# Reading a minibinder interface on a DjlA domain protein

An arginine projects from one of the target's helices, offering a binder both a positively charged tip and a hydrocarbon stem. Nearby lies a strip of leucine, isoleucine and aromatic side chains, bordered by further charges. What should a binder set against such a surface?

The target is a co-chaperone DjlA N-terminal domain-containing protein from Chitinophagaceae, possibly just one domain of it: MMYNTYIDTADKAVCHLFLHCCFRDGNFSEAEIDSVSAKFVTLGLQKDLNFKDELVHYRSYKDTIADERQYIQDLISQINPTSELAVYSYCLELGLSDEALEFGEEELLKTIGTVLKIDATEQEIARKIFLQRQLVAANKFF

We start from this 72-residue minibinder: MSVKEKFKELGLSEEDAAYLSEIILAYQRARREGEMPPPYPLTEEELAVYIKFEAAKRGLDIEKETILKIIQ

In silico complex, binder last:
Amino acid sequence: MMYNTYIDTADKAVCHLFLHCCFRDGNFSEAEIDSVSAKFVTLGLQKDLNFKDELVHYRSYKDTIADERQYIQDLISQINPTSELAVYSYCLELGLSDEALEFGEEELLKTIGTVLKIDATEQEIARKIFLQRQLVAANKFF
Amino acid sequence: MSVKEKFKELGLSEEDAAYLSEIILAYQRARREGEMPPPYPLTEEELAVYIKFEAAKRGLDIEKETILKIIQ
């Protein structure tokens, strides 16, 4: 199935970008599902979308994504964000974990930041701080 | 004048000003008490970048330099 045909609104594109940040490696933990679901509600996406339906649709095509850079470009084009920083910041929160040292996750976040045209130096700073905040939150530092 | 009051003078709501100021104050407290785990210590400019990104999530477009003045 072509994701292009299904993802035809900005809200769907945002939702699927977030799902990809969390779940592209194939594992769907309850904690990660709860985290994405909470952000889905915070952003008001539940007004037009059903999170469970979007998750099923993402799972149906995720293994057929041949060119991840092109996929990210297509999603961001559909989103057409008014704030690229906002989109990137949410992707950071969703994509970073204690295992964020994995090159795959860092490469995905770099691709997203590049497509969003965010300054590379600011991206690097943001990634380090968001990771540090996650580590501190586990110890209740922030 | 408190960090929160400085944000409010920029026109931020009470809620947004409280959110951003609490992040700054928590960082400053952790730095004073030596509780923040590296990978590296943050400069005030780096903290300002982080606050800029957090503000963007709430629909606020605040320049790094403006935030830097509030922190200092």
């Amino acid at each position: 199935m072509m994701y292009n045909t299904y993802i035809d609104t900005a809200d769907k594109a945002v939702c699927h970008l977030f799902l990809h940040c969390c779940f592209r490696d194939g594992n769907f933990s309850e904690a990660e599902i709860d985290s994405v679901s909470a952000k889905f509600v915070t952003l008001g996406l539940q007004k037009d979308l059903n999170f469970k339906d979007e998750l099923v649709h993402y799972r149906s095509y995720k293994d057929t994504i041949a060119d991840e850079r092109q996929y990210i470009q297509d999603l961001i084009s559909q989103i057409n964000p008014t704030s690229e920083l906002a989109v990137y910041s949410y992707c950071l929160e969703l994509g970073l974990s204690d295992e964020a040292l994995e090159f795959g996750e860092e490469e995905l976040l770099k691709t997203i930041g590049t497509v969003l045209k965010i300054d590379a130096t600011e991206q690097e700073i943001a990634r380090k701080i968001f990771l540090q905040r996650q580590l501190v939150a586990a110890n209740k530092f922030f | 004048m408190s960090v929160k009051e400085k944000f409010k003078e920029l026109g931020l709501s009470e809620e947004d000003a409280a959110y951003l100021s609490e992040i700054i104050l928590a960082y400053q407290r952790a730095r004073r008490e030596g509780e923040m785990p590296p990978p590296y210590p943050l400069t005030e400019e780096e903290l300002a970048v982080y606050i800029k990104f957090e503000a963007a999530k709430r629909g606020l477009d605040i320049e790094k330099e403006t935030i830097l003045k509030i922190i200092q």

Every structure and binding outcome here is a computer prediction, and none has been measured.

In the starting model, the binder's third helix lies across the target, reaching that arginine, R133, with Y50 and E54. The binder's second helix and the loop after it touch the target's far end. Each design makes one mutation in the best design so far.

## A56→M

Problem: Binder A56, in the third helix, rests against target L85. Which better describes the A56→M variant: a stronger predicted binder than the start, or a weaker one?

Solution: A much weaker one, so we keep the start. The model cannot place the binder reliably. Methionine would suit leucine chemically, so the likely trouble is lack of room.

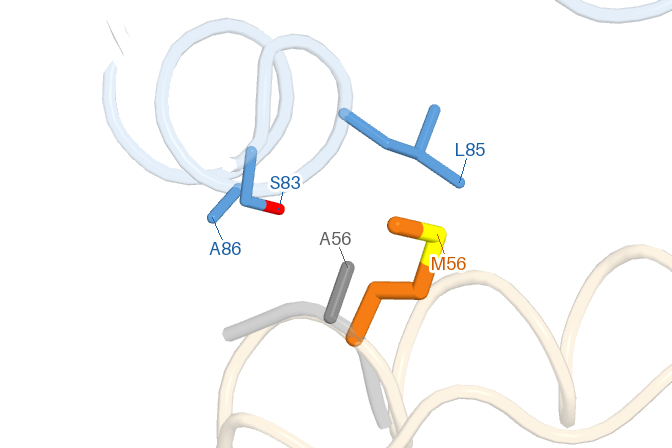
A56→M beside target S83, L85 and A86, with the old side chain gray, the new one orange and target residues blue. The close-ups each come from a single predicted structure, whose polar contacts are dashed; the text goes by what most predictions agree on, which may be fewer bonds.

## Y40→L

Problem: Binder Y40, in the loop, leans on target K128. After Y40→L, how well is this binder predicted to bind?

Solution: About as well as before, and Y40 stays. Leucine still meets K128, and adds packing and a backbone hydrogen bond with target Q132. The aromatic ring seems dispensable.

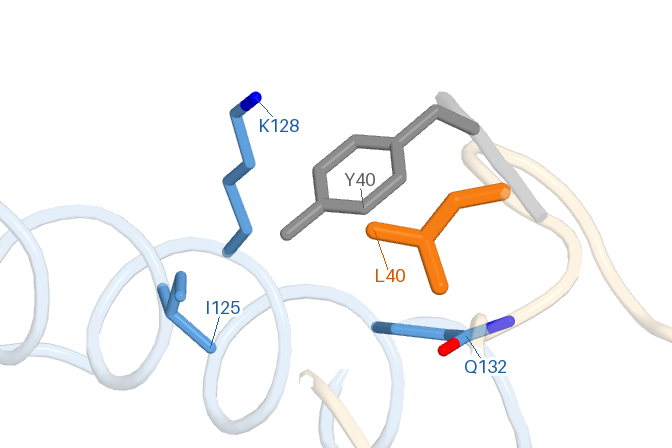
Y40→L with target I125, K128 and Q132.

## Y40→W

Problem: Y40→W enlarges the binder ring that touches target K128. Tell me if this compromises binding.

Solution: No, predicted binding is intact, though no better, so we retain tyrosine. Tryptophan only grazes target Q132, while binder F53 gains contact with target F130. Apparently little depends on position 40 reaching K128.

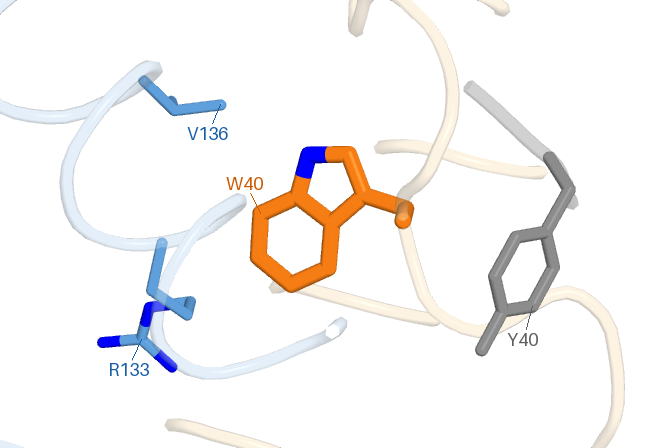
Y40→W with target R133 and V136, the old binder overlaid on the new pose.

## A56→Y

Problem: A56→Y puts an aromatic ring where the binder's methyl group meets target L85. Should we expect a stronger binder than the best design so far, or a weaker one?

Solution: A far weaker one is predicted, with no dependable bound arrangement. A rigid ring probably holds the helix away from the target. Alanine stays.

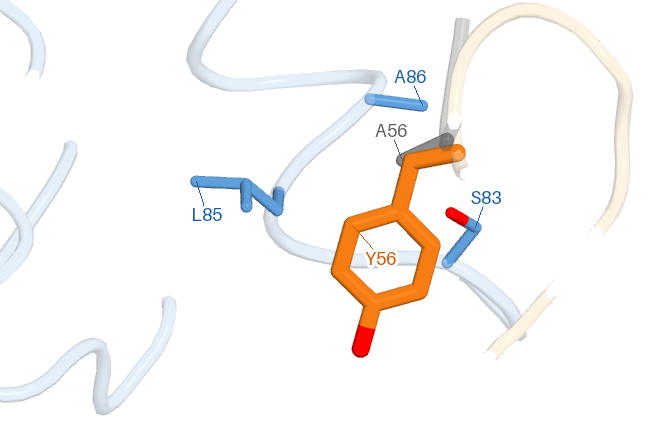
A56→Y with target S83, L85 and A86.

## E54→A

Problem: Binder E54, in the third helix, forms a salt bridge with target R133. After E54→A, how well should this binder bind?

Solution: Less well than before, the model predicts, and its placement becomes uncertain. Alanine gives up both charge and reach, and either loss could be responsible. We keep E54.

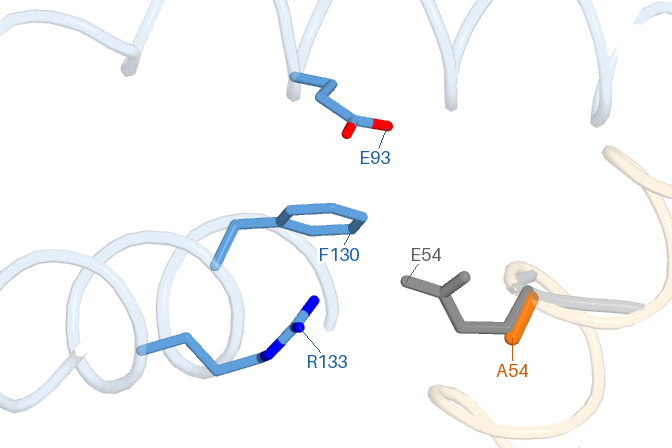
E54→A with target E93, F130 and R133.

## A56→R

Problem: A56→R replaces the binder's small contact on target L85 with a long, charged side chain. Tell me if binding suffers.

Solution: Yes, predicted binding is badly compromised, and the mutation is dropped. No convincing complex emerges. Charge may contribute, but uncharged methionine and tyrosine fare poorly too, which points to size.

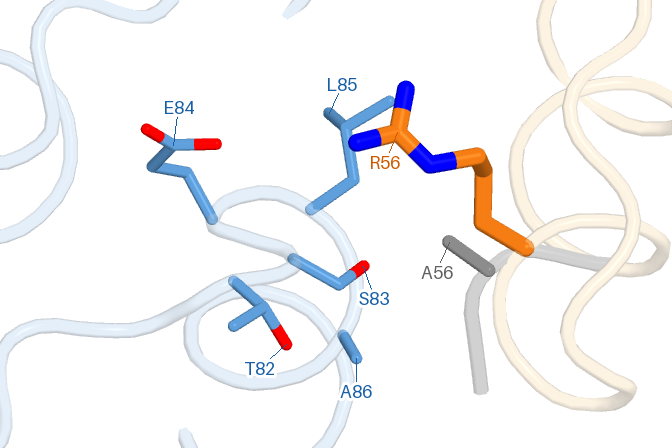
A56→R with target residues T82 through A86.

## L42→A

Problem: Binder L42, in the loop, sits against target I129. Which describes the L42→A variant: a stronger predicted binder, or a weaker one?

Solution: A stronger one, and it becomes the best design so far. Alanine makes no lasting target contact, but binder P41 now meets I129 and binder F53 reaches target F130. Binder P37 leaves target V136, and the bridge from binder E54 to target R133 disappears, so that bridge seems inessential. Perhaps trimming leucine lets the loop and helix settle more comfortably.

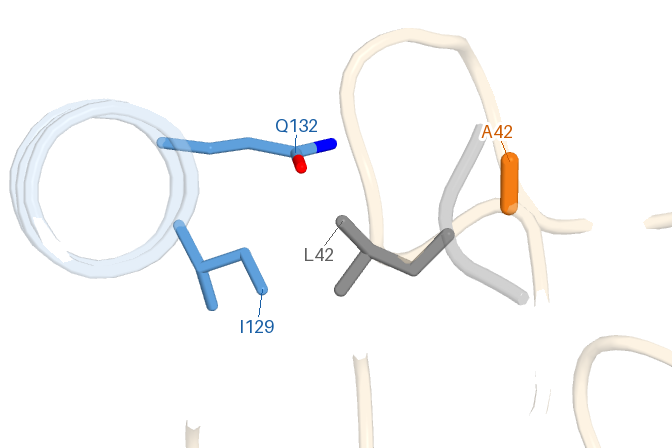
L42→A with target I129 and Q132.

## E46→A

Problem: With A42 in place, binder E46 in the third helix lies against target I125 and pairs with target K128. How well does the binder bind after E46→A?

Solution: Less well than before, by prediction, so E46 stays. Alanine merely brushes target I125 and I129. The cost could come from lost packing, the lost salt bridge, or both.

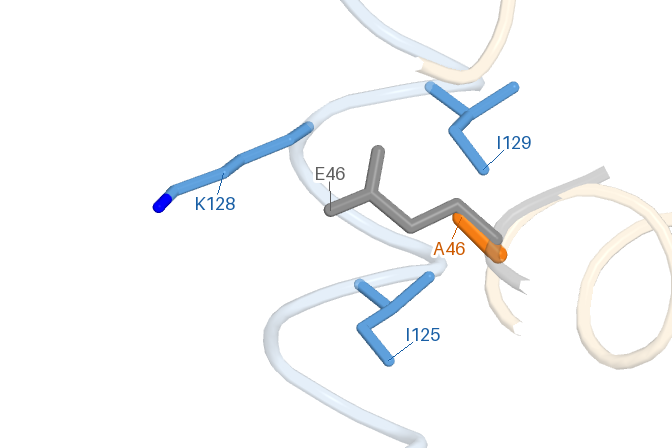
E46→A with target I125, K128 and I129.

## E46→Q

Problem: E46→Q keeps the length that reaches target I125 but removes the charge that pairs with target K128. Tell me if this compromises binding.

Solution: No, modelled binding is about the same, and we stay with glutamate. Glutamine still covers I125, while binder M36 and Y40 pick up target F141 and K128, respectively. Set beside alanine, this suggests that length matters more than charge, although the added contacts may compensate.

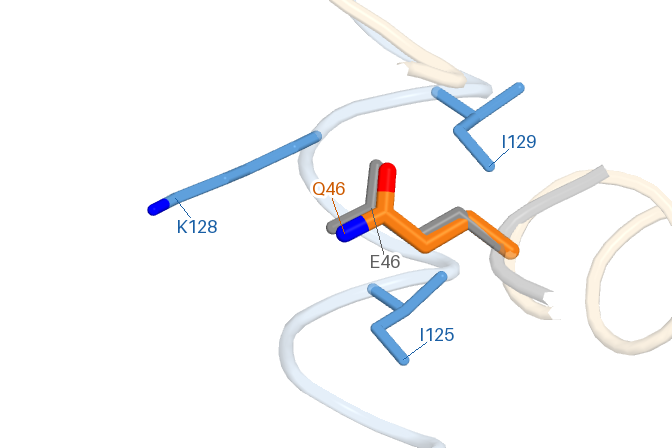
E46→Q with target I125, K128 and I129.

## V49→Y

Problem: Binder V49, in the third helix, nestles against target E122 and I125. Is the V49→Y variant a stronger predicted binder than the best design so far, or a weaker one?

Solution: A much weaker one, for which the model finds no trustworthy fit. Tyrosine probably overfills a space suited to compact valine, which we keep.

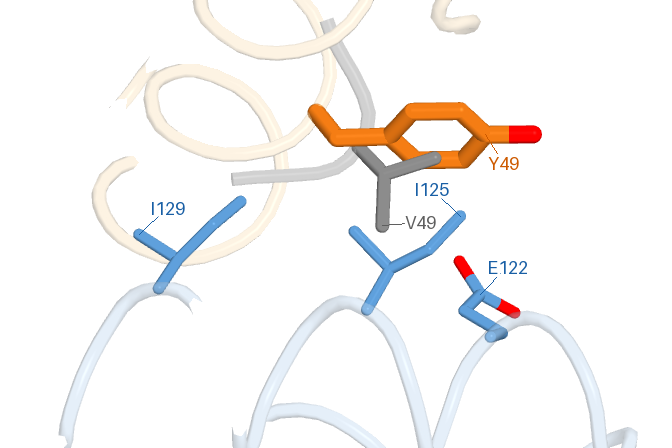
V49→Y with target E122, I125 and I129.

## F53→L

Problem: Binder F53, in the third helix, sits among target L85, Y88, E122, A126 and F130, with a backbone hydrogen bond to target S89. After F53→L, what binding do you expect?

Solution: Weaker than before, in the model, so F53 stays. Leucine touches target L85, S89, A126 and F130 but misses Y88 and E122, and binder V49 also loses E122. The smaller side chain seems to underfill the pocket.

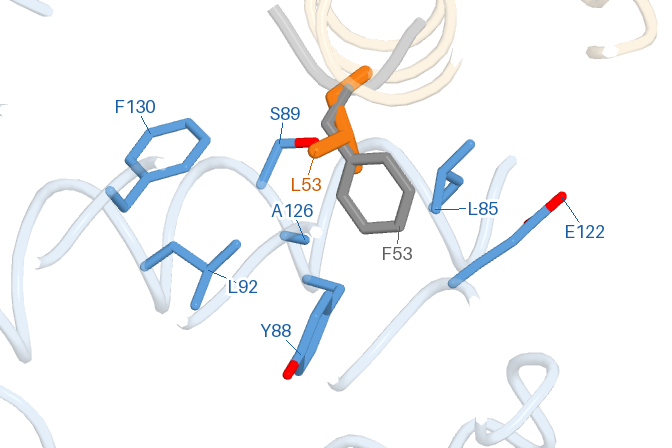
F53→L among target L85, Y88, S89, E122, A126 and F130.

## A56→L

Problem: A56→L offers target L85 a branched hydrophobic neighbour in place of the binder's alanine. Tell me whether that harms binding.

Solution: Yes, computed binding falls sharply, with no reliable docking, and alanine remains. Every larger residue tried here behaves alike, suggesting that the two chains approach too closely to admit them.

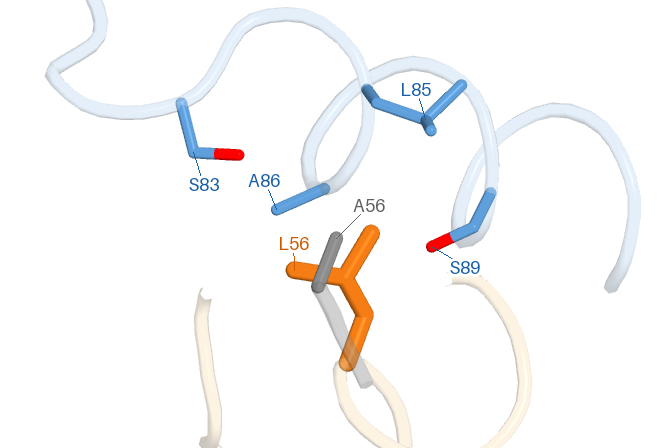
A56→L with target S83, L85, A86 and S89.

## V49→E

Problem: V49→E puts an acid where the binder's valine meets target E122 and I125. Which fits this variant: a stronger binder, or a weaker one?

Solution: A far weaker one is predicted, without a credible complex, so valine stays. Repulsion from E122 is plausible. Taken with tyrosine, the result suggests that this position needs something both compact and nonpolar.

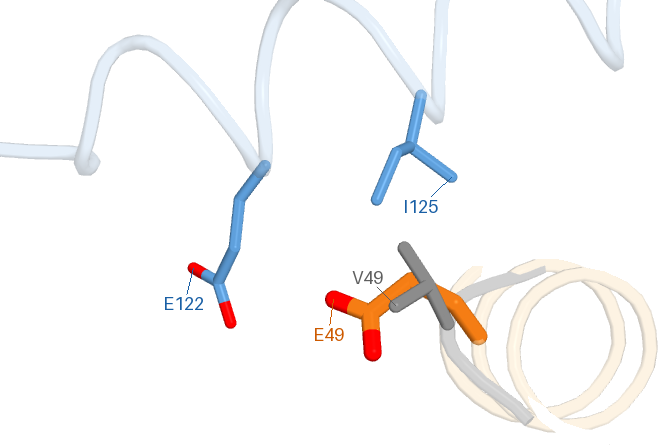
V49→E with target E122 and I125.

## A26→E

Problem: Binder A26, in the second helix, now only skims target F142. After A26→E, how well is this binder expected to bind?

Solution: Better than before, and E26 joins A42 in the best design so far. Glutamate forms a salt bridge with target R133. The gain probably comes from giving that arginine an acidic partner again, this time from another helix.

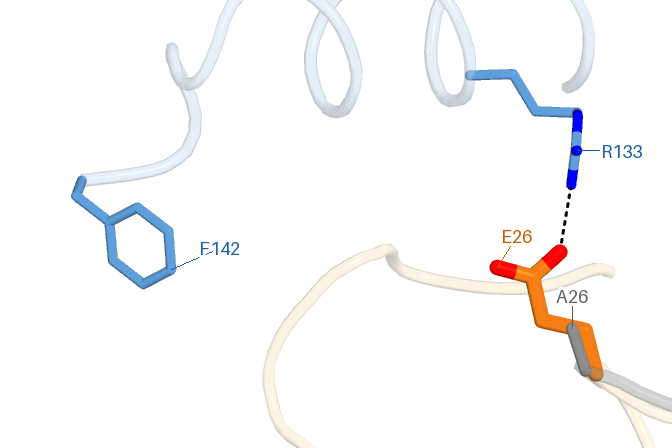
A26→E with target R133 and F142.

## P41→D

Problem: Binder P41, in the loop, rests on target I129. Tell me if P41→D compromises binding.

Solution: It doesn't; it greatly strengthens predicted binding, and we carry it forward. Yet aspartate makes only glancing contact with target Q132, so the contacts do not explain the gain. Removing proline's backbone constraint may let the loop take a more suitable shape.

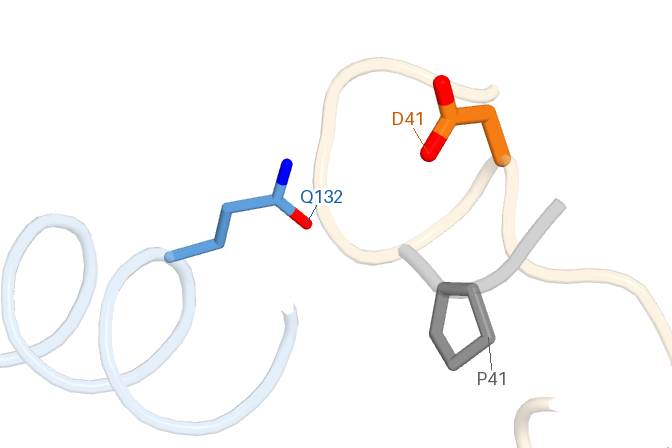
P41→D with target Q132, the old binder overlaid on the new pose.

## S21→A

Problem: Binder S21, in the second helix, has no consistent contact with the target. Is the S21→A variant a stronger binder than the best design so far, or a weaker one?

Solution: Neither; it is predicted to bind equivalently, and serine stays. Alanine generally favors helices, but it too makes no stable target contact, which probably explains the indifference.

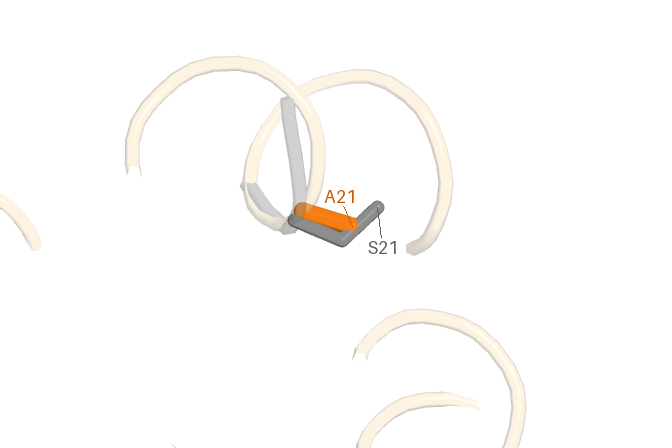
S21→A, with no target residue near enough to draw.

## F53→T

Problem: Binder F53 occupies the pocket lined by target L85, Y88, E122, A126 and F130. After F53→T, how well should the binder bind?

Solution: Far less well, according to the model, which cannot settle on a bound position. Small, polar threonine probably leaves even more of the pocket empty than leucine does. We retain phenylalanine.

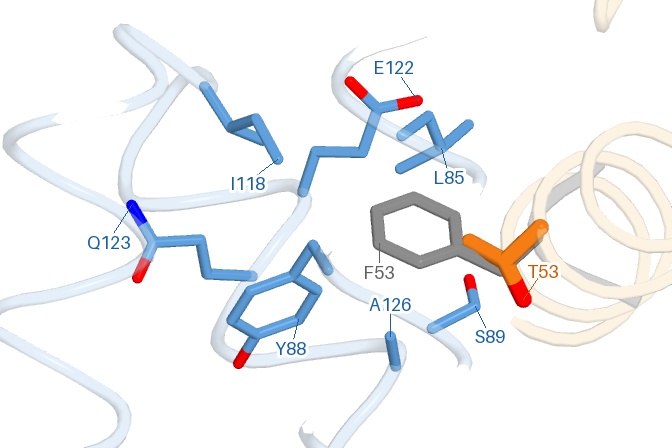
F53→T among target L85, Y88, S89, E122 and A126.

## K57→H

Problem: Binder K57, in the third helix, lies along target S89 and Y90, with a backbone hydrogen bond to Y90 and a salt bridge to target E93. Tell me if K57→H compromises binding.

Solution: No, predicted binding holds about level, and lysine stays. Histidine preserves the S89 and Y90 contacts and hydrogen-bonds to E93. Binder I23 gains target R133, and binder Y27 gains target I129 and Q132, while binder P38, P39 and F53 lose target Q132, R133 and F130, respectively. A hydrogen bond may substitute for the salt bridge, though these other shifts blur the comparison.

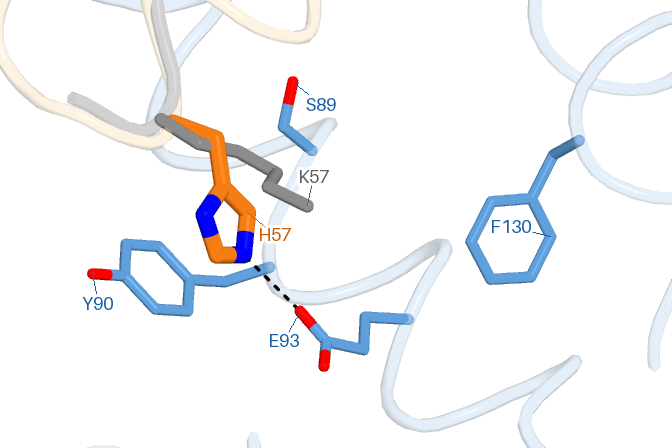
K57→H with target S89, Y90, E93 and F130.

## What this target asks of a binder

The best design overall combines L42→A, A26→E and P41→D, and is predicted to bind far better than the start: MSVKEKFKELGLSEEDAAYLSEIILEYQRARREGEMPPPYDATEEELAVYIKFEAAKRGLDIEKETILKIIQ

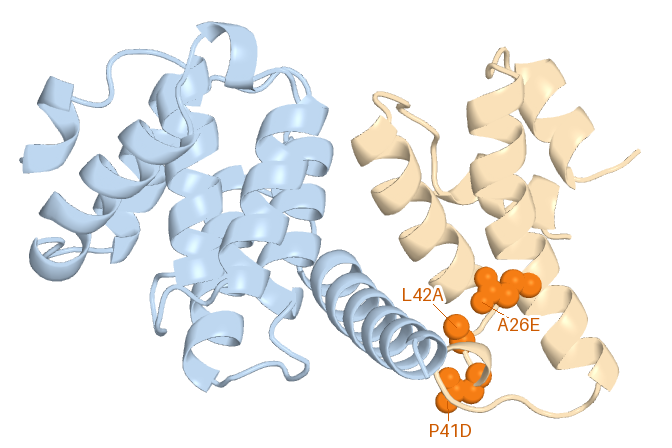
The final complex, with the target pale blue, the binder pale orange and side chains that differ from the start as orange spheres.

The predictions favor a closely fitted third helix. It needs a large aromatic residue at binder position 53 for the pocket around target Y88 and A126, compact valine at 49 against target E122 and I125, and tiny alanine at 56 against target L85 and A86. Binder Y50 meets target I129, F130 and R133, and binder K52 pairs with target E122, but neither is tested by mutation.

Around that core, the predictions favor polar side chains with some reach: glutamate at binder position 26 for target R133, glutamate or glutamine at 46 over target I125, and lysine or histidine at 57 beside target E93. Binder E54, which ends up against target F130, is preferred to alanine. In the binder's loop, D41 and A42 are favored despite little direct contact, while position 40 tolerates both replacements tried.

The changes to avoid, by these predictions, are enlarging position 56, putting bulk or an acid at 49, shrinking 53, and cutting 46 or 54 back to alanine.